Fitting a minibinder to a helical face of a CesT family chaperone

The chemical problem at this site is to cover a largely helical surface where methionines and aromatic rings lie among serines, threonines and charged side chains. A binder has to bury the greasy parts without stranding the polar groups between them. The target is a Tir chaperone (CesT) family protein from Succinivibrio, possibly a single domain of it, and the binder has 74 residues. Every structure and every effect on binding described here is computed, and none is measured.

Target sequence: MEGVEIIRAFGEKLGIELELDNANSCSFQADDVVVTITALSEIDQIVISGDLGTPPAEQLEHLYKMMLEANHLYTSTFGATLSLNSENDHFALCKVLPCRALDNEIFYSEMESFISICDTWFKVIRNYRSMVTDFPDKKMEEIFEPANFIPV

Starting binder: QEEANVRVFVREYKDVKFGDETVTLYVVYLEINGKEYEINEVYFSDDPSSRERLSRIIFLAEEIAEQLKRLLRQ

Predicted structure:
């Protein structure tokens, strides 16, 4: 099926009128995440993205590492990619779907999964500072780590 | 070396009204040093897709917990 037809059928199934713009793109709100669907007809693909919000002001190095690890072999993204959108400086989840692998039921299942994964990462990112700043880091003077091959 | 105290748990709420239906709600949490953070909700029905969704979210939560444990040991 063609990507535009798949997107329109998806909107009908949800009871939402999805209007495609000049770039064959549309957006809708899924809980706290805005999801954008784009049909790239020239290469027979659908690209979906979810806006995961503004990065926290501090501890970005650790969060970036966690997100990069999640992308490795897609273990914590289920085939999607965590990224930074340079246009608005927000984190995003992105996934590419070849249209020839899609029908309306498969696309609905992919969207349902994608939205669920967005919801999880949105909440992790939103709460990240609290999650990592509540760890006590006292009394570490007696701990040393031999994995760095440091002579004792 | 001791790992950070990060774990996944799930709360079950039976007989939740969702439109005209009665469903079970599962809320998946991360617990970090006694604090709880909700990371997903699954409205569970008898169809197989509900079971698959819940399993997927629990797996994702466990993966994130492991990533946090490794990150916070540094």
């Amino acid at each position: 099926m063609e990507g535009v037809e798949i997107i329109r059928a998806f909107g009908e199934k949800l009871g939402i009128e999805l209007e495609l713009d000049n770039a064959n793109s549309c957006s809708f709100q899924a809980d706290d995440v805005v999801v954008t669907i784009t049909a790239l007809s020239e290469i027979d693909q659908i690209v979906i993205s979810g806006d995961l919000g503004t990065p926290p002001a501090e501890q970005l190095e650790h969060l970036y590492k966690m997100m990069l690890e999640a992308n490795h072999l897609y273990t914590s993204t289920f085939g999607a990619t965590l990224s930074l959108n340079s246009e608005n400086d927000h984190f995003a989840l992105c996934k590419v779907l070849p249209c020839r692998a899609l029908d309306n039921e498969i696309f609905y299942s992919e969207m349902e999964s994608f939205i669920s994964i967005c919801d999880t990462w949105f909440k992790v990112i939103r709460n990240y500072r609290s999650m990592v700043t509540d760890f006590p880091d006292k009394k570490m003077e007696e701990i040393f780590e031999p994995a760095n091959f440091i002579p004792v | 070396q001791e790992e950070a105290n990060v774990r996944v748990f799930v709360r079950e709420y039976k007989d939740v009204k969702f439109g005209d239906e009665t469903v079970t709600l599962y809320v998946v949490y991360l617990e970090i040093n006694g604090k709880e953070y909700e990371i997903n909700e699954v409205y569970f029905s008898d169809d197989p897709s509900s079971r698959e969704r819940l399993s997927r979210i629990i797996f994702l939560a466990e993966e994130i917990a492991e990533q946090l444990k490794r990150l916070l040991r540094q």

The binder meets the site mainly through its fourth strand and its helix. Strand residues K35 to N40 run along the target helix carrying S116, T120, K123 and M131. The binder's helix reaches from target E112, past F78 and W121, to M66 and Y128. Each design is built on the best so far, which I call the reference, and compared with it.

With A4L/I64D, predicted affinity is far lower. In the reference, binder A4 touches target F135 from a loop, and I64 rests on target W121 and V124 from the helix. The variant cannot be placed with confidence. Burying a carboxylate against those nonpolar side chains is the likelier cause, although the larger leucine may contribute.

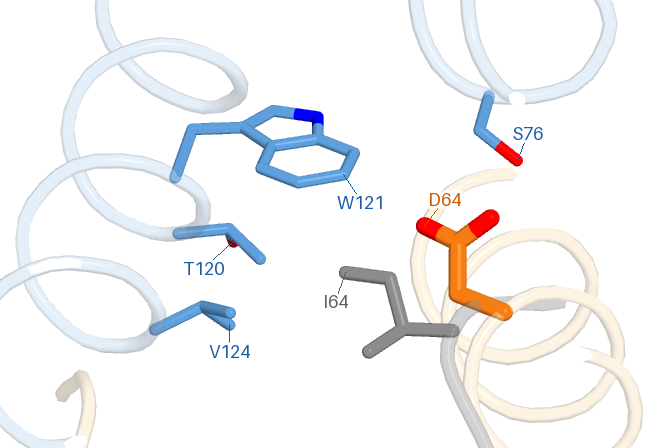
I64D laid onto the earlier pose near target T120, W121 and V124, with the old side chain gray, the new one orange and target residues blue. In every panel, a dashed line is a polar contact in that particular model; the discussion ignores those that don't recur across predictions.

S55E/F59Y leaves the modelled interface about the same. Both positions are in the helix. Position 55 has no lasting contact before or after, and the tyrosine lies against target F78 as the phenylalanine did. The ring contact survives, and the added hydroxyl seems to matter little. The starting binder remains the reference.

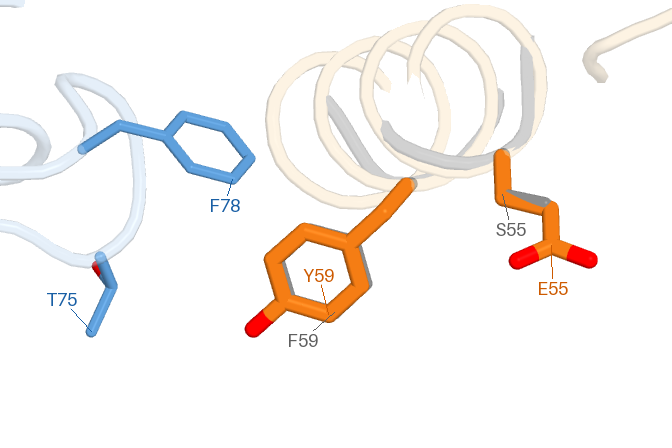
S55E/F59Y with target T75 and F78.

Y37F/R53K also makes little difference to predicted affinity and is not kept. On the strand, F37 retains the tyrosine's contacts with target N127, S130 and M131 but loses its hydrogen bonds to S130 and D134. In the helix, K53 gives up the arginine's salt bridge to target E112 and only grazes S116. These polar links appear dispensable in this background.

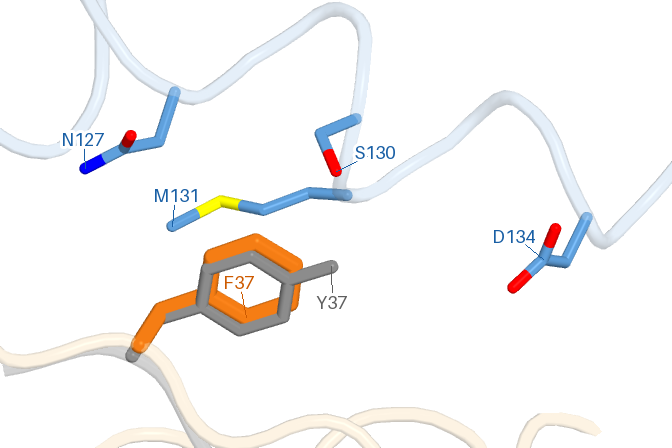
Y37F with target N127, S130, M131 and D134.

For Q1L/L71G, the computed result is again essentially unchanged, and the reference stands. The binder's first residue stays clear of the target in either form. Near the end of the helix, L71 lay against target H62 and Y128, whereas glycine just brushes H62. Losing a whole side chain so cheaply suggests that this leucine contributes little.

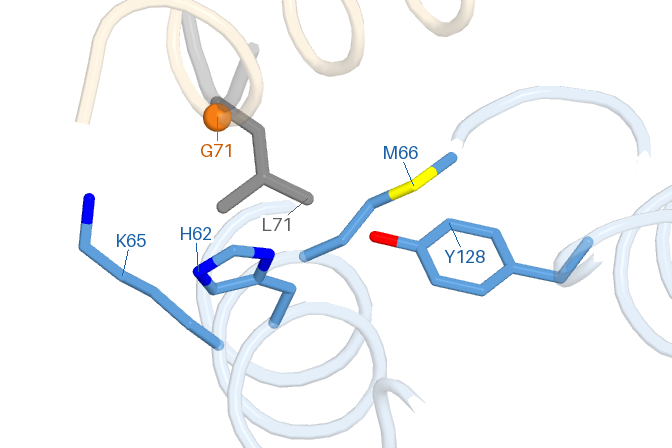
L71G with target H62, K65, M66 and Y128.

The modelled interface deteriorates sharply with L68Q/R70N. Binder L68 had rested on target M66, and R70 had formed a salt bridge with target E69; now no reliable binding position emerges. An amide is a poor partner for methionine, and asparagine is short and uncharged, so either change could be responsible.

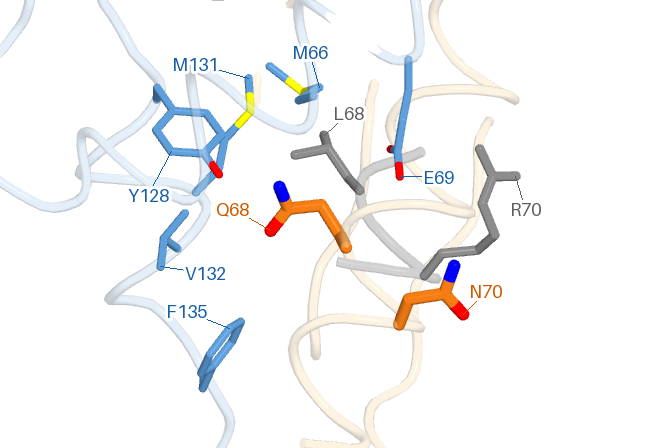
L68Q/R70N with target M66, E69, Y128 and M131.

L60G/L72M is computed to be unfavorable. Binder L60 sits mid-helix among target S76, F78, I117 and T120, and glycine keeps only a faint touch on S76. At the helix end, M72 still meets target F135 but trades V132 for P136. Binder I39 also loses its packing against target T120, and N40 and Q67 each lose a hydrogen bond, though Q67 finds another. I suspect the space vacated by L60, but the methionine is not tested separately.

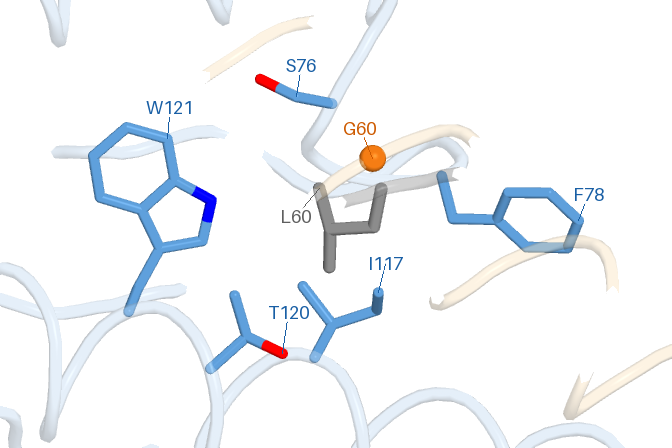
L60G with target S76, F78, I117, T120 and W121.

Predicted affinity is higher with Y37F/I57N, which becomes the reference. F37 again keeps the ring contacts and sheds the hydroxyl's bonds. In the helix, I57 merely leaned on target S116, whereas N57 hydrogen-bonds to it. Binder R56 gains a bond to S116 and a salt bridge to target E112, while binder N40 lets go of S116. Since Y37F brought no gain alongside R53K, the likelier source is N57, whose amide suits a serine hydroxyl, although it never appears alone.

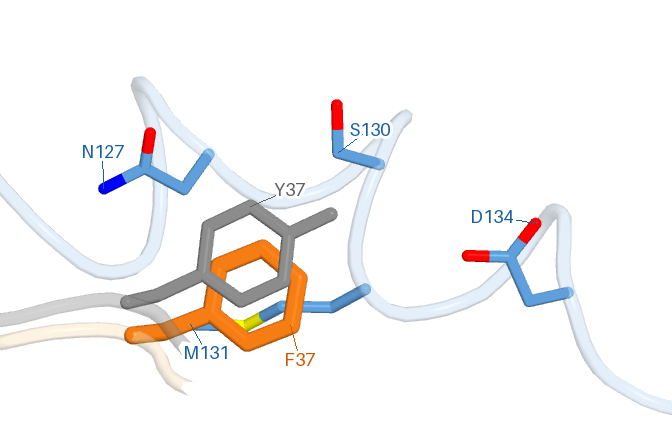
Y37F with target N127, S130, M131 and D134.

R53I/L71F lowers predicted affinity. Binder I53 still touches target E112 but cannot pair with its charge, and the neighboring R56 loses its new links to E112 and S116. At the other end of the helix, F71 keeps target H62 and exchanges Y128 for V132, while binder L72 comes away from target F135. Both ends are disturbed, so the cost cannot be assigned to one change.

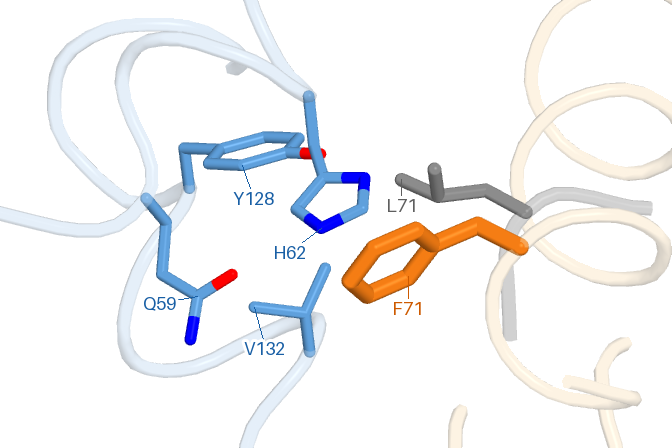
L71F with target Q59, H62, Y128 and V132.

With Q67Y/L71I the modelled interface improves, and both changes join the reference. Binder Q67 touched target M66 and A70 and hydrogen-bonded to S76 and the M66 backbone. Y67 gives up the backbone bond, keeps the one to S76, and spreads across M66, E69, A70 and S76. I71 adds target M66 to the leucine's contacts with H62 and Y128. A broad ring with a polar tip plausibly suits this mixed patch, but the two changes share the credit.

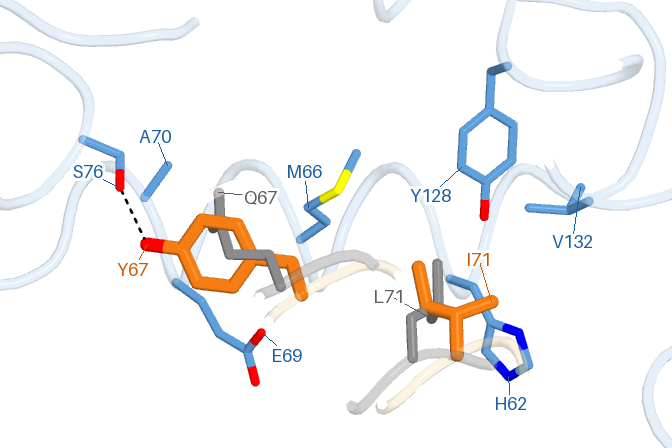
Q67Y/L71I with target H62, M66, E69, A70, S76 and Y128.

I32L/E38D is computed to be strongly unfavorable. On the third strand, L32 meets target M131 as the isoleucine did, and on the fourth, D38 preserves the salt bridge to target K123. The losses are elsewhere: binder K35 loses its bond to the target S130 backbone and its packing against D134, and R53 its salt bridge to E112. A shorter acid might tug the strand out of position, but the contacts do not explain so large a drop.

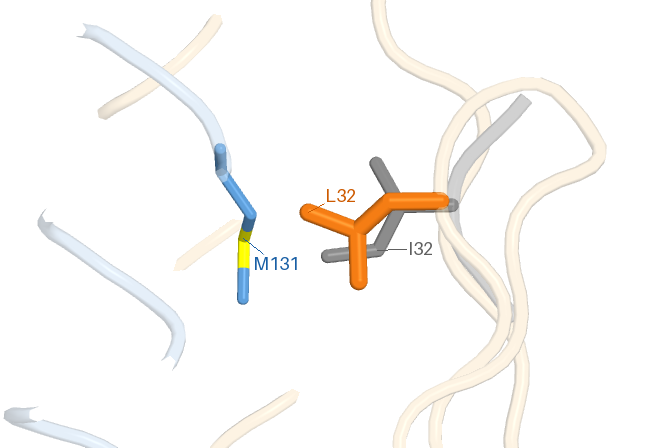
I32L with target M131, the old binder laid onto the new pose.

For I39V/R53K, predicted affinity is lower. On the strand, V39 makes a backbone hydrogen bond to target T120 but lacks the isoleucine's packing there. K53 holds the salt bridge to target E112 this time, yet binder R56 loses its own, and I71 parts from target Y128. The smaller valine may fill its space less well, though the lysine could matter more now that R56 shares E112.

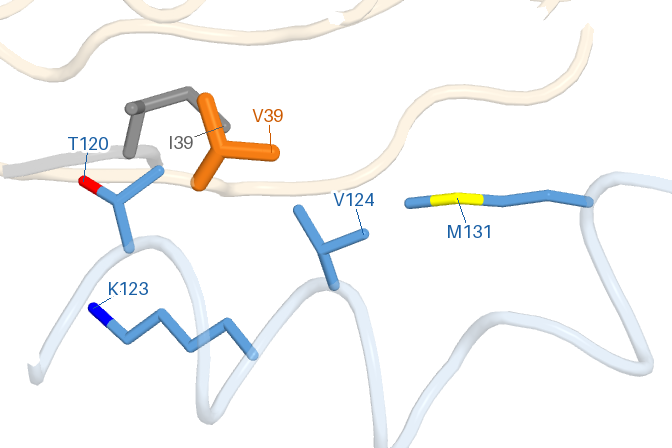
I39V with target T120, K123, V124 and M131.

E38Q/I39T makes the modelled interface far worse, and the binder has no dependable placement. Glutamine removes the charge that paired with target K123, while threonine puts a smaller, more polar side chain where I39 met target T120. Two adjacent strand contacts are altered together, and their effects cannot be separated.

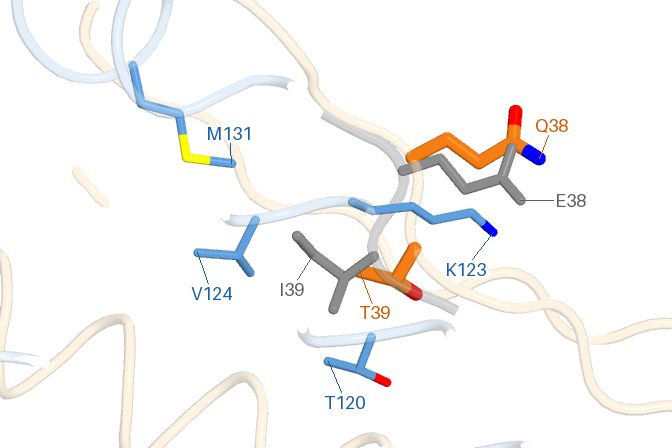
E38Q/I39T laid onto the earlier pose, with target T120, K123, V124 and M131.

Predicted affinity is also much lower for I39V/N57L. The complex is too uncertain to read, but valine trims the side chain facing target T120, and leucine cannot make the asparagine's hydrogen bond to target S116. The drop exceeds that of I39V/R53K, which points toward position 57. Still, the starting binder managed with isoleucine there, so shape or the pairing with V39 may count as well as polarity.

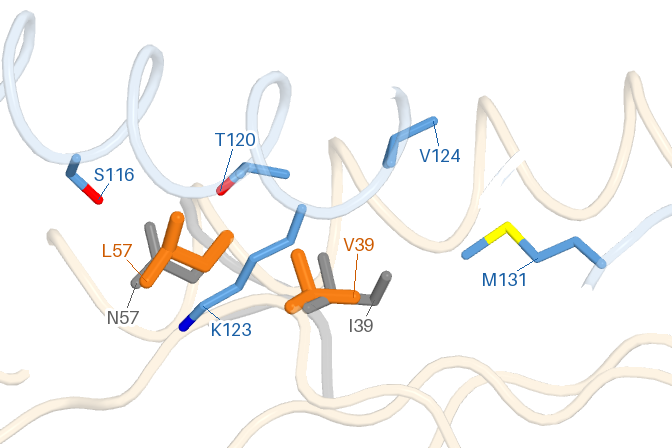
I39V/N57L laid onto the earlier pose, with target S116, T120, K123, V124 and M131.

L60Q/R73V is computed to be highly unfavorable. Position 73 makes no persistent contact in either form. Q60 stays against target F78 and I117 but leaves S76 and T120, and hydrogen-bonds to S113 and S116. The binder shifts: its E63 and I64 move onto F78, its R56 leaves that ring, and on the strand E38 loses target K123 and K35 the S130 backbone. The new hydrogen bonds apparently cannot replace the leucine's nonpolar fit.

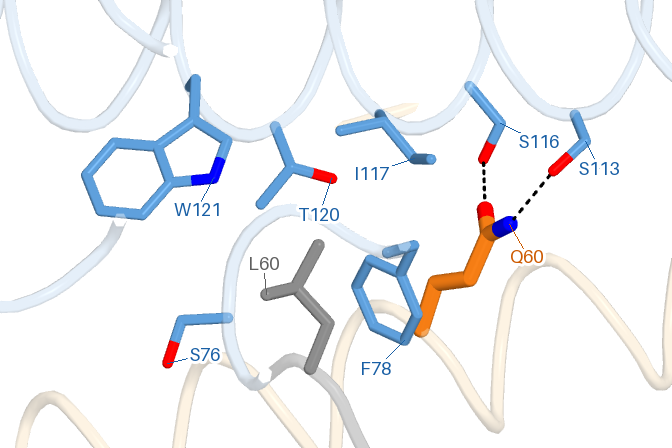
L60Q with target S76, F78, S113, S116, I117 and T120.

The modelled interface deteriorates severely with L30Q/L60T, leaving no trustworthy arrangement of the two chains. Binder L30, on the third strand, only skimmed target M131, though it may support the binder's fold. Threonine is shorter and more polar than the L60 that reached target F78 and I117, and it is less at home in a helix. The result agrees with the other replacements of L60, but L30Q may add to it.

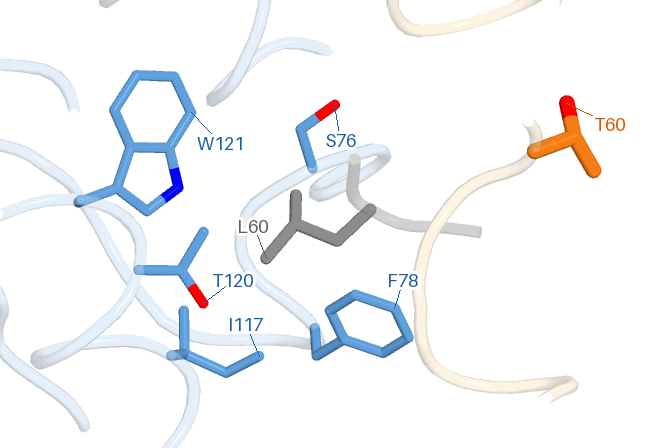
L60T laid onto the earlier pose, with target S76, F78, I117, T120 and W121.

With I39L/L68G, predicted affinity is far lower, and the binder's position is again unresolved. Leucine moves the branch point of the side chain that met target T120. Glycine removes the side chain that met target M66 and may loosen the helix. Both positions have fared poorly in other pairs, so neither can be singled out.

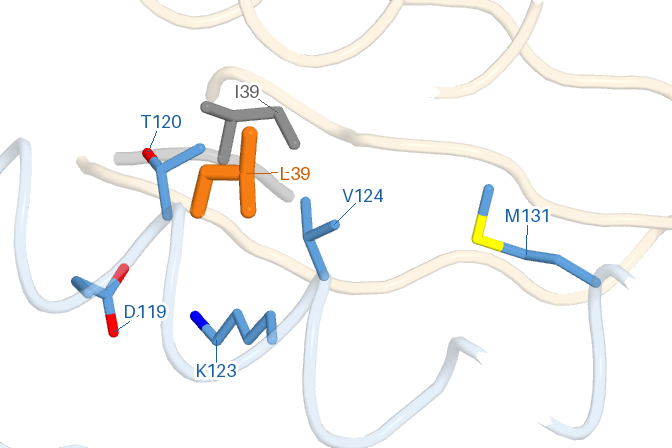
I39L laid onto the earlier pose, with target D119, T120, K123, V124 and M131.

The best design overall carries Y37F/I57N/Q67Y/L71I. Its predicted affinity is far higher than that of the starting binder, and its interface is modelled with confidence.

Final binder: QEEANVRVFVREYKDVKFGDETVTLYVVYLEINGKEFEINEVYFSDDPSSRERLSRNIFLAEEIAEYLKRILRQ

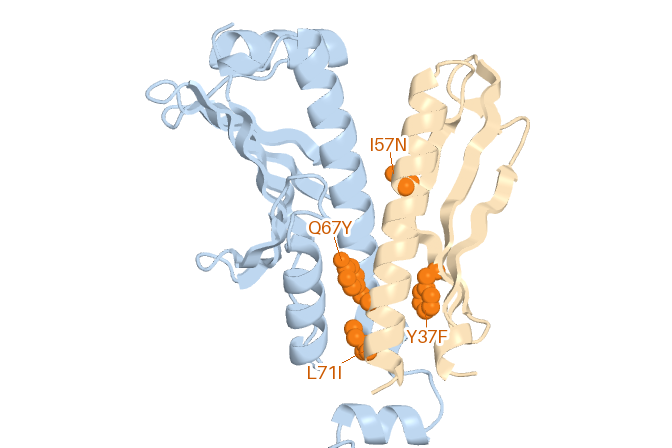
The final complex, with the target pale blue, the binder pale orange and side chains that differ from the start as orange spheres.

For this target, the predictions favor a nonpolar center on the binder's helix: L60 against target F78 and I117, I64 against W121 and V124, and L68 against M66. On the strand they favor I39 at target T120 and E38 opposite K123, with I32 nearby on M131. Every design that altered one of these fared worse, always with a second change present, and the case for L60 is the strongest.

Around that center, the predictions favor N57 to hydrogen-bond with target S116, arginines at 53 and 56 near E112, and Y67 together with I71 around M66, with R70 kept opposite E69. Either phenylalanine or tyrosine serves at binder positions 37 and 59, and positions 1 and 55 seem permissive. The changes to avoid, on these computations, are charge, polar groups or glycine in the nonpolar center, and even conservative swaps at binder positions 32, 38 and 39.